# Fitting a minibinder to the Link domain of hyaluronan and proteoglycan link protein 4

A surface of tyrosines, charged side chains and a long glycine-rich loop poses an awkward chemical problem: a binder has to cover rings and backbone without stranding polar groups away from water. The site studied here, on the Link domain of human hyaluronan and proteoglycan link protein 4, was such a surface.

Target sequence: VVFPYHPRGGRYKLTFAEAQRACAEQDGILASAEQLHAAWRDGLDWCNAGWLRDGSVQYPVNRPREPCGGLGGTGSAGGGGDANGGLRNYGYRHNAEERYDAFCFT

Starting 78-residue minibinder: GKLEELLDKLIENGFESNYSIDDKYQVNILKAGNKLDVHFIFPNGDVLIAEFSSIEEAKEELKKNREKILKKLEKYAQ

The predicted pose of the binder on its target:
């Protein structure tokens, strides 16, 4: 199962290495992009970006709403794609010291 | 205030780099293909995400709707 993770101190606190360790401490591993995509198809909705196993960062939305990408003018009604929601893929992060949440798989 | 400073720096930086104010307010600029997303991270631990179709749209939207955007930032920064 894929679940989002962030530490108690708030959102966007984990470097890539910290995200890997955090998922391991949850008895899991960073989710693959394909696992996240499948979970999103099954209804996973997370209004924050998180690390994946390949070092990419994505942002899954099923329920478009104002804090999840709706603040901008002509932006879609949520991340990752068209007006019906989706996975926003920010691609591989060449700076692994950037900080996001994590998507863990167990 | 700090939220006006966030928006002013976003425009000044040309939507090109992440930055913070007072080590409390952070802005991440994330490109998704040709689209641009701005993630605002607030001291209360919340994140607000704005999606734009382009950098040009983001600049125009911030100029035209500055007050509306500030009110939304204030709402979610509480």
């Amino acid at each position: 199962v894929v679940f989002p993770y962030h530490p108690r101190g708030g959102r966007y606190k984990l470097t890539f290495a910290e995200a890997q360790r955090a998922c391991a401490e949850q008895d899991g591993i960073l989710a693959s992009a394909e696992q996240l995509h499948a979970a999103w198809r099954d209804g996973l909705d997370w209004c924050n970006a998180g690390w994946l196993r390949d070092g990419s960062v994505q942002y899954p939305v099923n329920r478009p709403r104002e804090p999840c990408g709706g603040l901008g003018g002509t932006g879609s009604a949520g991340g990752g794609g068209d007006a019906n929601g989706g996975l926003r893929n920010y691609g591989y992060r060449h700076n692994a010291e950037e900080r996001y949440d994590a998507f863990c798989f167990t | 205030g700090k939220l006006e400073e966030l928006l002013d720096k976003l425009i000044e930086n040309g939507f090109e780099s992440n930055y913070s104010i007072d080590d409390k307010y952070q802005v991440n600029i994330l490109k998704a293909g040709n689209k641009l997303d701005v993630h605002f991270i607030f001291p209360n631990g919340d994140v607000l995400i704005a999606e734009f179709s382009s950098i040009e749209e983001a600049k125009e939207e911030l100029k035209k709707n500055r007050e509306k955007i500030l009110k939304k930032l204030e709402k979610y920064a509480q």

Every structure and every effect on binding was computed rather than measured. Each round applied swaps to the parent sequence, meaning the best design up to that point.

## Strands 3 and 4 against the glycine-rich loop

Round 1 altered the binder by p.Ala32Asp and p.Glu51Pro, and its predicted grip stayed about the same. Binder Glu51, on strand 4, had made a backbone hydrogen bond with target Gly69 and a salt bridge with target Arg88. Proline, with no amide hydrogen or charge, lost both. The new Asp32 paired with that arginine, perhaps compensating, though it sat near the target's similarly charged Asp82.

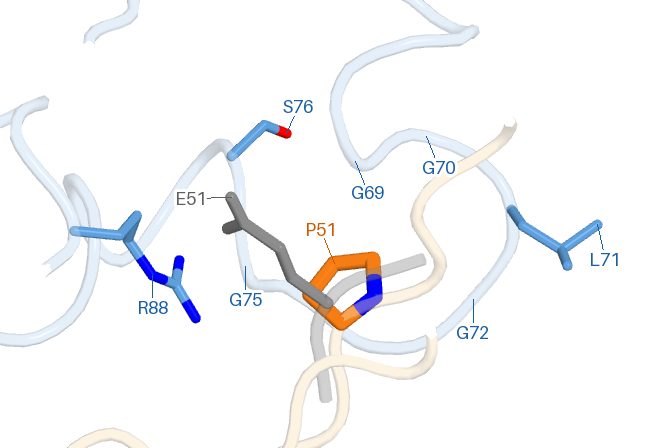
The p.Glu51Pro swap beside target Gly69, Gly75 and Arg88, with the old side chain gray, the new one orange and target residues blue. In every panel, a dashed line is a polar contact in that particular model; the text follows the consensus of the predictions, so the two can differ.

Given p.His39Phe and p.Glu51Gln in round 2, binding was expected to diminish slightly. Binder His39, on strand 3, had hydrogen-bonded to target Tyr12 and Tyr90. Phenylalanine lay against both but could bond to neither, a possible source of the cost. Glutamine traded the salt bridge for hydrogen bonds to target Tyr59 and the loop backbone.

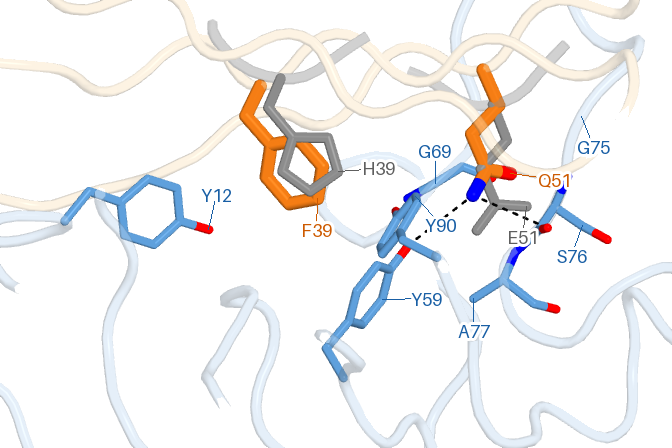
The p.Glu51Gln and p.His39Phe swaps with target Tyr12, Tyr59, Ser76 and Tyr90.

With p.Asp23Ser and p.Glu51Thr in place in round 3, the modelled binder held the target about equally well. Binder position 23 lay in a loop without lasting target contact. Threonine kept the backbone bond to target Gly69 and hydrogen-bonded to target Arg88, suggesting that a charge was unnecessary here.

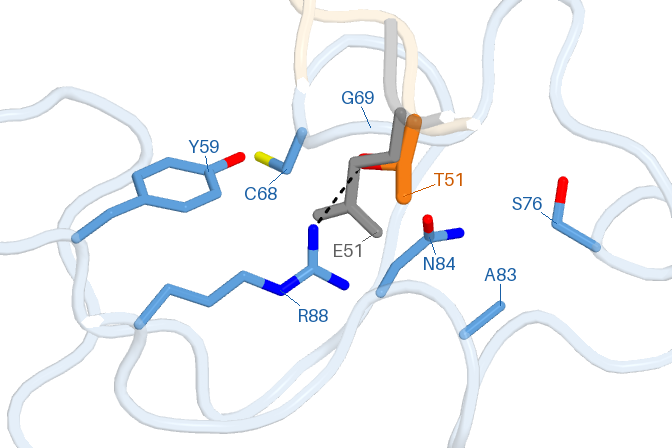
The p.Glu51Thr swap with target Gly69 and Arg88.

Carrying p.His39Met, p.Glu51Gln and p.Glu57Pro, the round 4 binder was predicted to bind less readily. Methionine gave up both tyrosine hydrogen bonds, glutamine rested only on target Gly79, and the binder shifted. Proline may also have strained helix 2, so no single swap could be blamed.

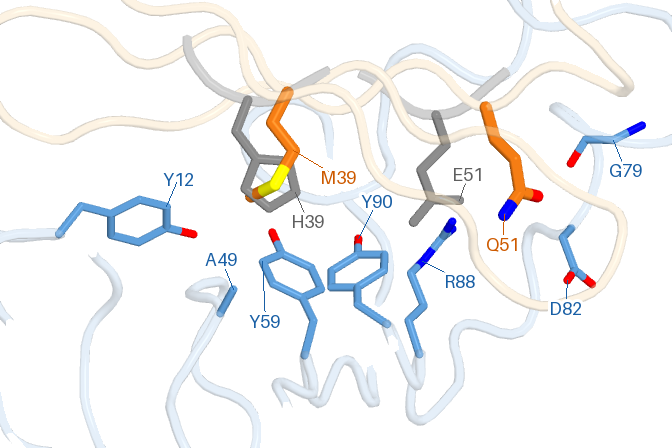
The p.Glu51Gln and p.His39Met swaps with target Tyr12, Tyr59 and Gly79.

In round 5, the computed outcome for p.Lys35Glu and p.Glu51Ser was a wash against the parent sequence. Binder Lys35 had held a positive charge near target Arg88, and glutamate turned that into a salt bridge. Serine, however, only grazed the target, so the two effects may have cancelled.

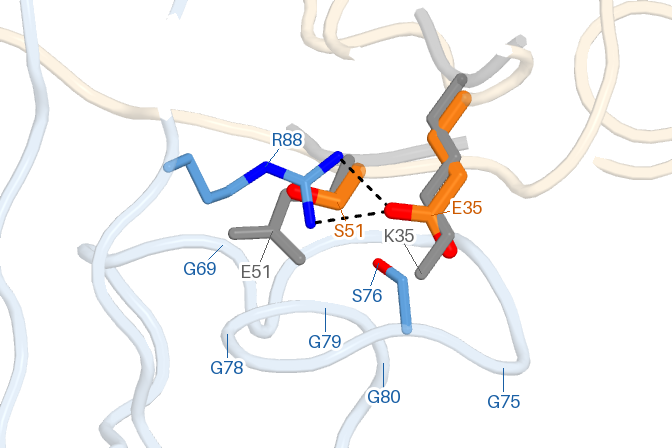
The p.Glu51Ser and p.Lys35Glu swaps with target Gly69, Ser76 and Arg88.

Round 6 introduced p.Leu30Val, p.Asp37Leu and p.Glu51Thr, leaving the predicted grip much as it was. Valine still touched target Tyr90 and Tyr100. Replacing binder Asp37 removed a salt bridge to target Arg88 and a hydrogen bond to target Tyr90, possibly offset by threonine's bonds along the loop. The starting design remained the parent sequence.

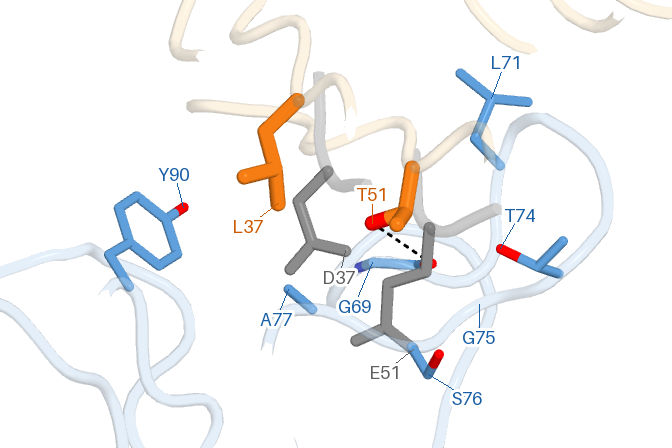
The p.Glu51Thr and p.Asp37Leu swaps with target Gly69, Leu71, Ala77 and Tyr90.

Given p.Glu51Val and p.Ile69Tyr in round 7, binding was expected to improve. Valine nestled against target Gly69, Gly75, Ser76 and Arg88, and its backbone bonded to target Leu71. On helix 2, where isoleucine had made no stable contact, the longer tyrosine reached target Leu71 and bonded to the backbone of target Gly72. Together they may have held the flexible loop better, and both were carried forward.

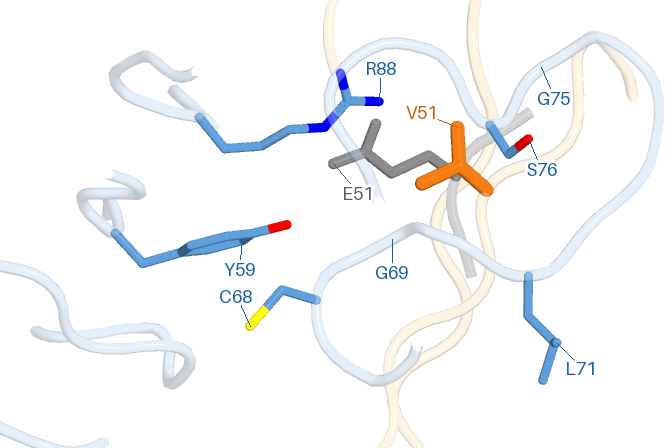
The p.Glu51Val swap with target Gly69, Leu71, Ser76 and Arg88.

With p.Lys31Pro, p.Val51Pro and p.Lys72Leu in round 8, the modelled binder held the target less well. Binder position 51 lost its backbone bond to target Leu71, and leucine could not replace the salt bridge from binder Lys72 to target Glu66. Binder position 31 only brushed the target either way, though proline could have disturbed its strand.

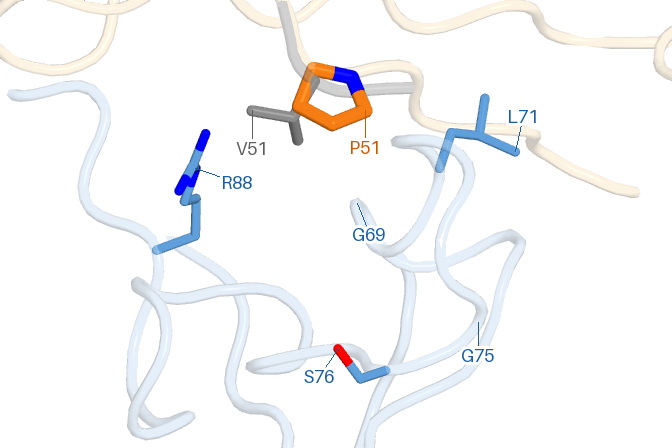
The p.Val51Pro swap with target Gly69 and Leu71.

## The sheet face, the target's tyrosines and the rim

Bearing p.Lys31Glu and p.Val47Ile, the round 9 binder was predicted to bind much as before. Isoleucine met the same target residues as valine, namely Arg11, Tyr12 and Asn48. The charge reversal fell where the binder scarcely reached the target, which probably explained its small effect.

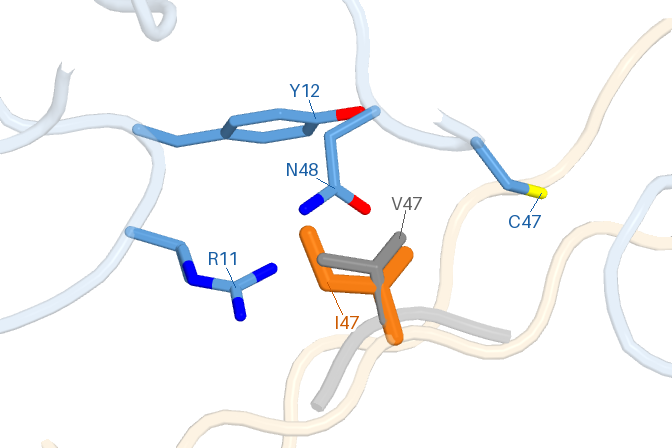
The p.Val47Ile swap with target Arg11, Tyr12 and Asn48.

In round 10, the computed outcome for p.Leu30Tyr and p.Tyr76Ser was a loss. The new tyrosine on strand 2 kept leucine's partners, reached target Arg93 and hydrogen-bonded to target Tyr100. Serine, though, abandoned binder Tyr76's hydrogen bond to target Glu66 and its contact with target Pro67, which may have outweighed those additions.

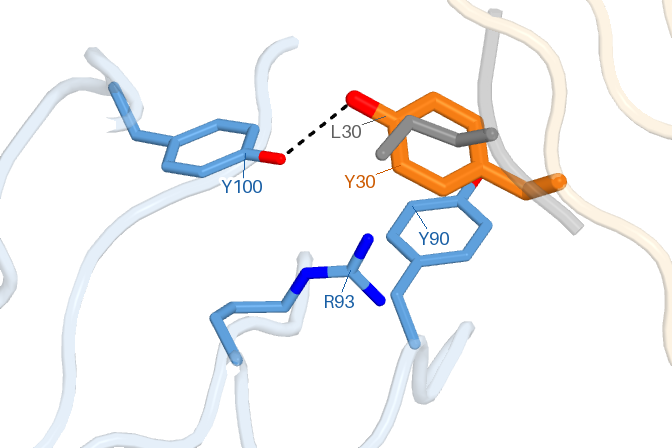
The p.Leu30Tyr swap with target Tyr90, Arg93 and Tyr100.

Round 11 altered the binder by p.Leu30Asp and p.Phe52Ser, and its predicted grip loosened drastically. Binder Leu30 had covered target Tyr90 and Tyr100, while binder Phe52 had lain on target Gly72. The variant could not be placed reliably, so its contacts were unknown. Burying a carboxylate against aromatic rings and removing a large hydrophobic side chain were both plausible causes.

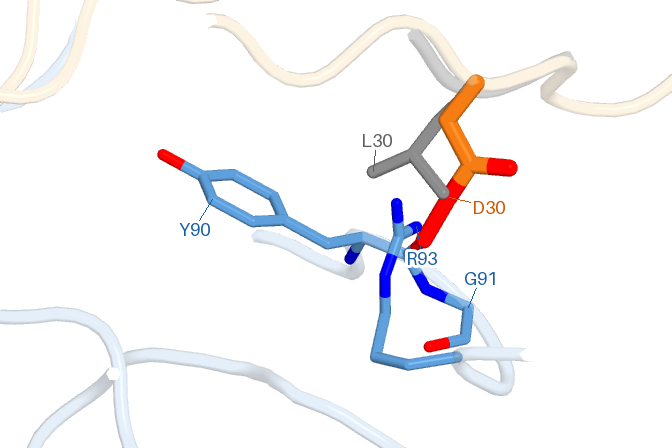
The p.Leu30Asp swap near target Tyr90 and Arg93, with the old binder laid onto the new pose.

Given p.His39Tyr and p.Phe52His in round 12, weaker binding was expected. The tyrosine bonded to target Arg88 and Tyr90 but left target Tyr12, while the new histidine bonded to the loop backbone. The binder moved, and its Asp37 lost the salt bridge to target Arg88. The added bonds apparently did not repay that rearrangement.

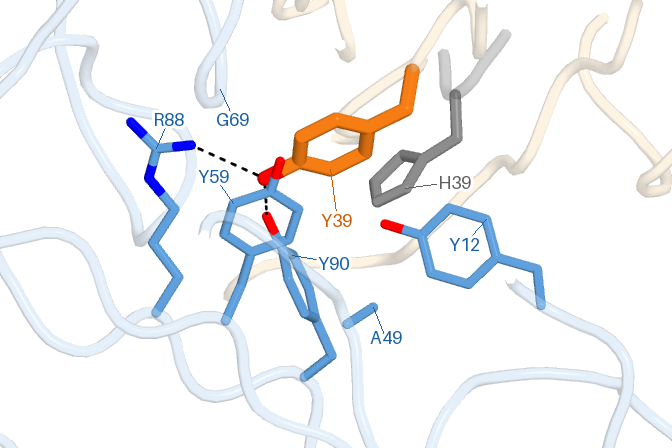
The p.His39Tyr swap with target Tyr12, Tyr59, Arg88 and Tyr90.

With p.Leu30Ile and p.Val38Ile in round 13, the modelled binder held the target better, and both swaps joined the parent sequence. Binder Ile30 covered the same two tyrosines as leucine, and position 38 made no persistent contact, so direct contacts did not explain the gain. Nearby, binder Asn28 reached target Tyr12 and the backbone of binder Lys31 bonded to target Arg93, hinting at a subtly reseated sheet.

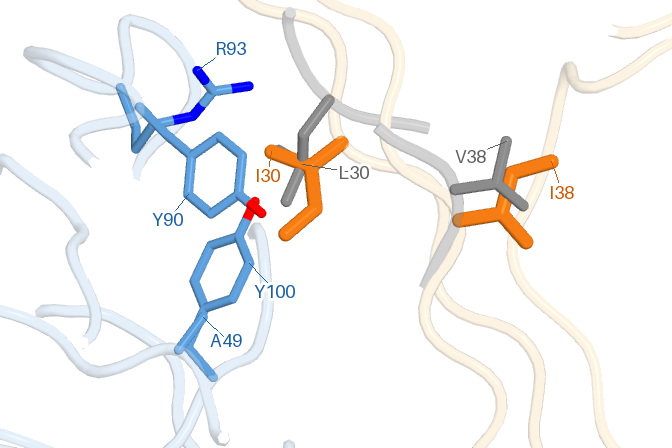
The p.Leu30Ile and p.Val38Ile swaps with target Tyr90, Arg93 and Tyr100.

Carrying p.Ser17Val and p.Ile30Leu, the round 14 binder was predicted to bind about as readily as the parent sequence, which was retained. Binder loop position 17 stayed out of the interface, and leucine again met target Tyr90 and Tyr100. The backbone bond to target Arg93 vanished without evident cost, cautioning against crediting isoleucine at binder position 30 alone for the previous gain.

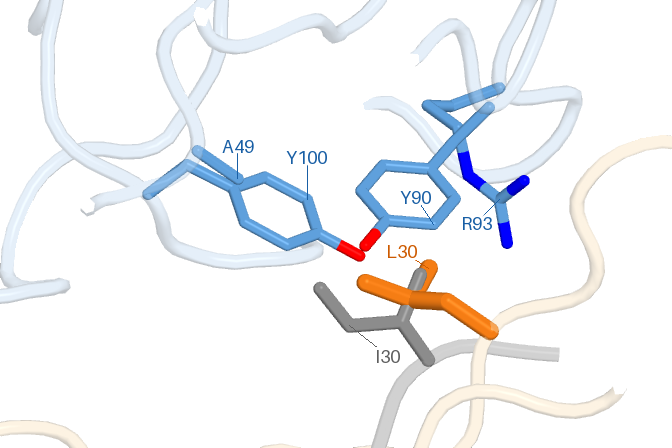
The p.Ile30Leu swap with target Tyr90, Arg93 and Tyr100.

In round 15, the computed outcome for p.Lys31Ile, p.Val47Tyr and p.Glu61Lys was a gain, and all three were kept. Binder Val47 had by then touched only target Cys47. Tyrosine also spanned target Pro67 and Cys68 and hydrogen-bonded to target Arg65. Binder Ile31 preserved the backbone bond to target Arg93, and binder Lys61 merely skimmed the loop. The tyrosine's reach was an appealing explanation, but it was never tested alone.

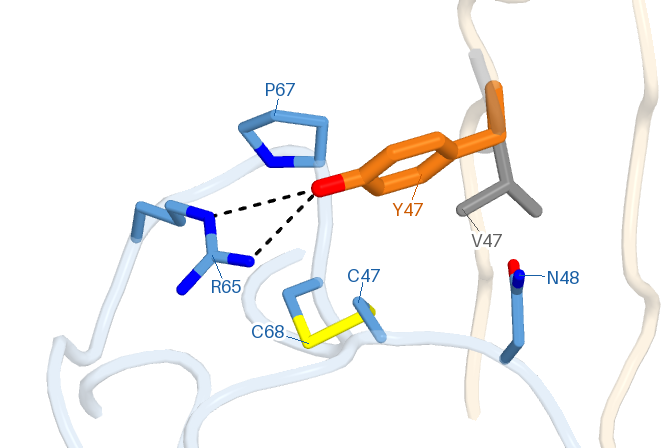
The p.Val47Tyr swap with target Cys47, Arg65, Pro67 and Cys68.

Round 16 introduced p.Asn28Glu and p.Ile30Leu, and the predicted grip weakened sharply. Glutamate still lay on target Tyr12, and leucine on target Tyr90 and Tyr100, although hydrogen bonds to target Arg11 and Arg93 disappeared elsewhere. These contacts hardly explained so large a drop. Since leucine had been tolerated in round 14, the new charge was the likelier suspect.

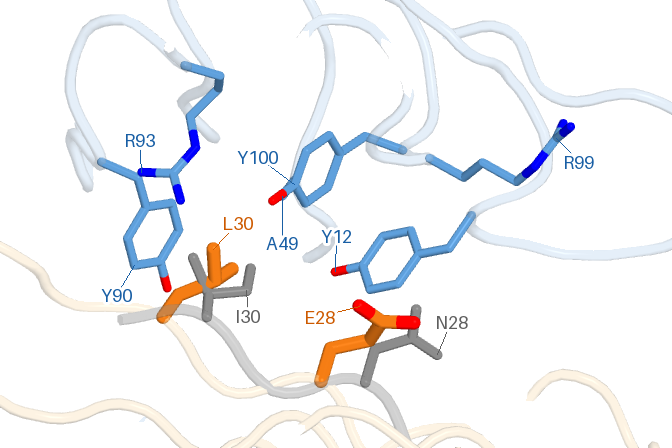
The p.Ile30Leu and p.Asn28Glu swaps with target Tyr12, Tyr90 and Tyr100.

## The interface as a whole

The best design came from round 15 and was predicted to bind far better than the start. It carried p.Leu30Ile, p.Lys31Ile, p.Val38Ile, p.Val47Tyr, p.Glu51Val, p.Glu61Lys and p.Ile69Tyr.

Final sequence: GKLEELLDKLIENGFESNYSIDDKYQVNIIIAGNKLDIHFIFPNGDYLIAVFSSIEEAKEKLKKNREKYLKKLEKYAQ

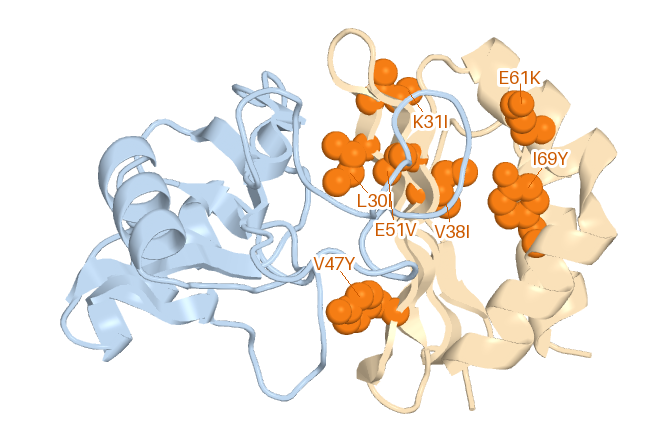
The final complex, with the target pale blue, the binder pale orange and side chains that differ from the start as orange spheres.

The predictions favored a sheet that covered the target's tyrosines, with an aliphatic side chain at binder position 30 against target Tyr90 and Tyr100, a histidine at 39 bonding to target Tyr12 and Tyr90, and a neutral asparagine at 28. Along the target's glycine-rich loop, they favored backbone pairing through binder Ile49 and Val51, although position 51 tolerated several side chains. Around that pairing, the preferred binder placed aromatic rings at 47, 52, 69 and 76, with its Lys72 meeting target Glu66 and its more replaceable Asp37 meeting target Arg88.

Because swaps came in groups, the warnings remained inferences. The predictions disfavored binders that put an acid at 28 or 30, replaced His39, made position 52 polar, or surrendered the bonds from helix 2 to target Glu66.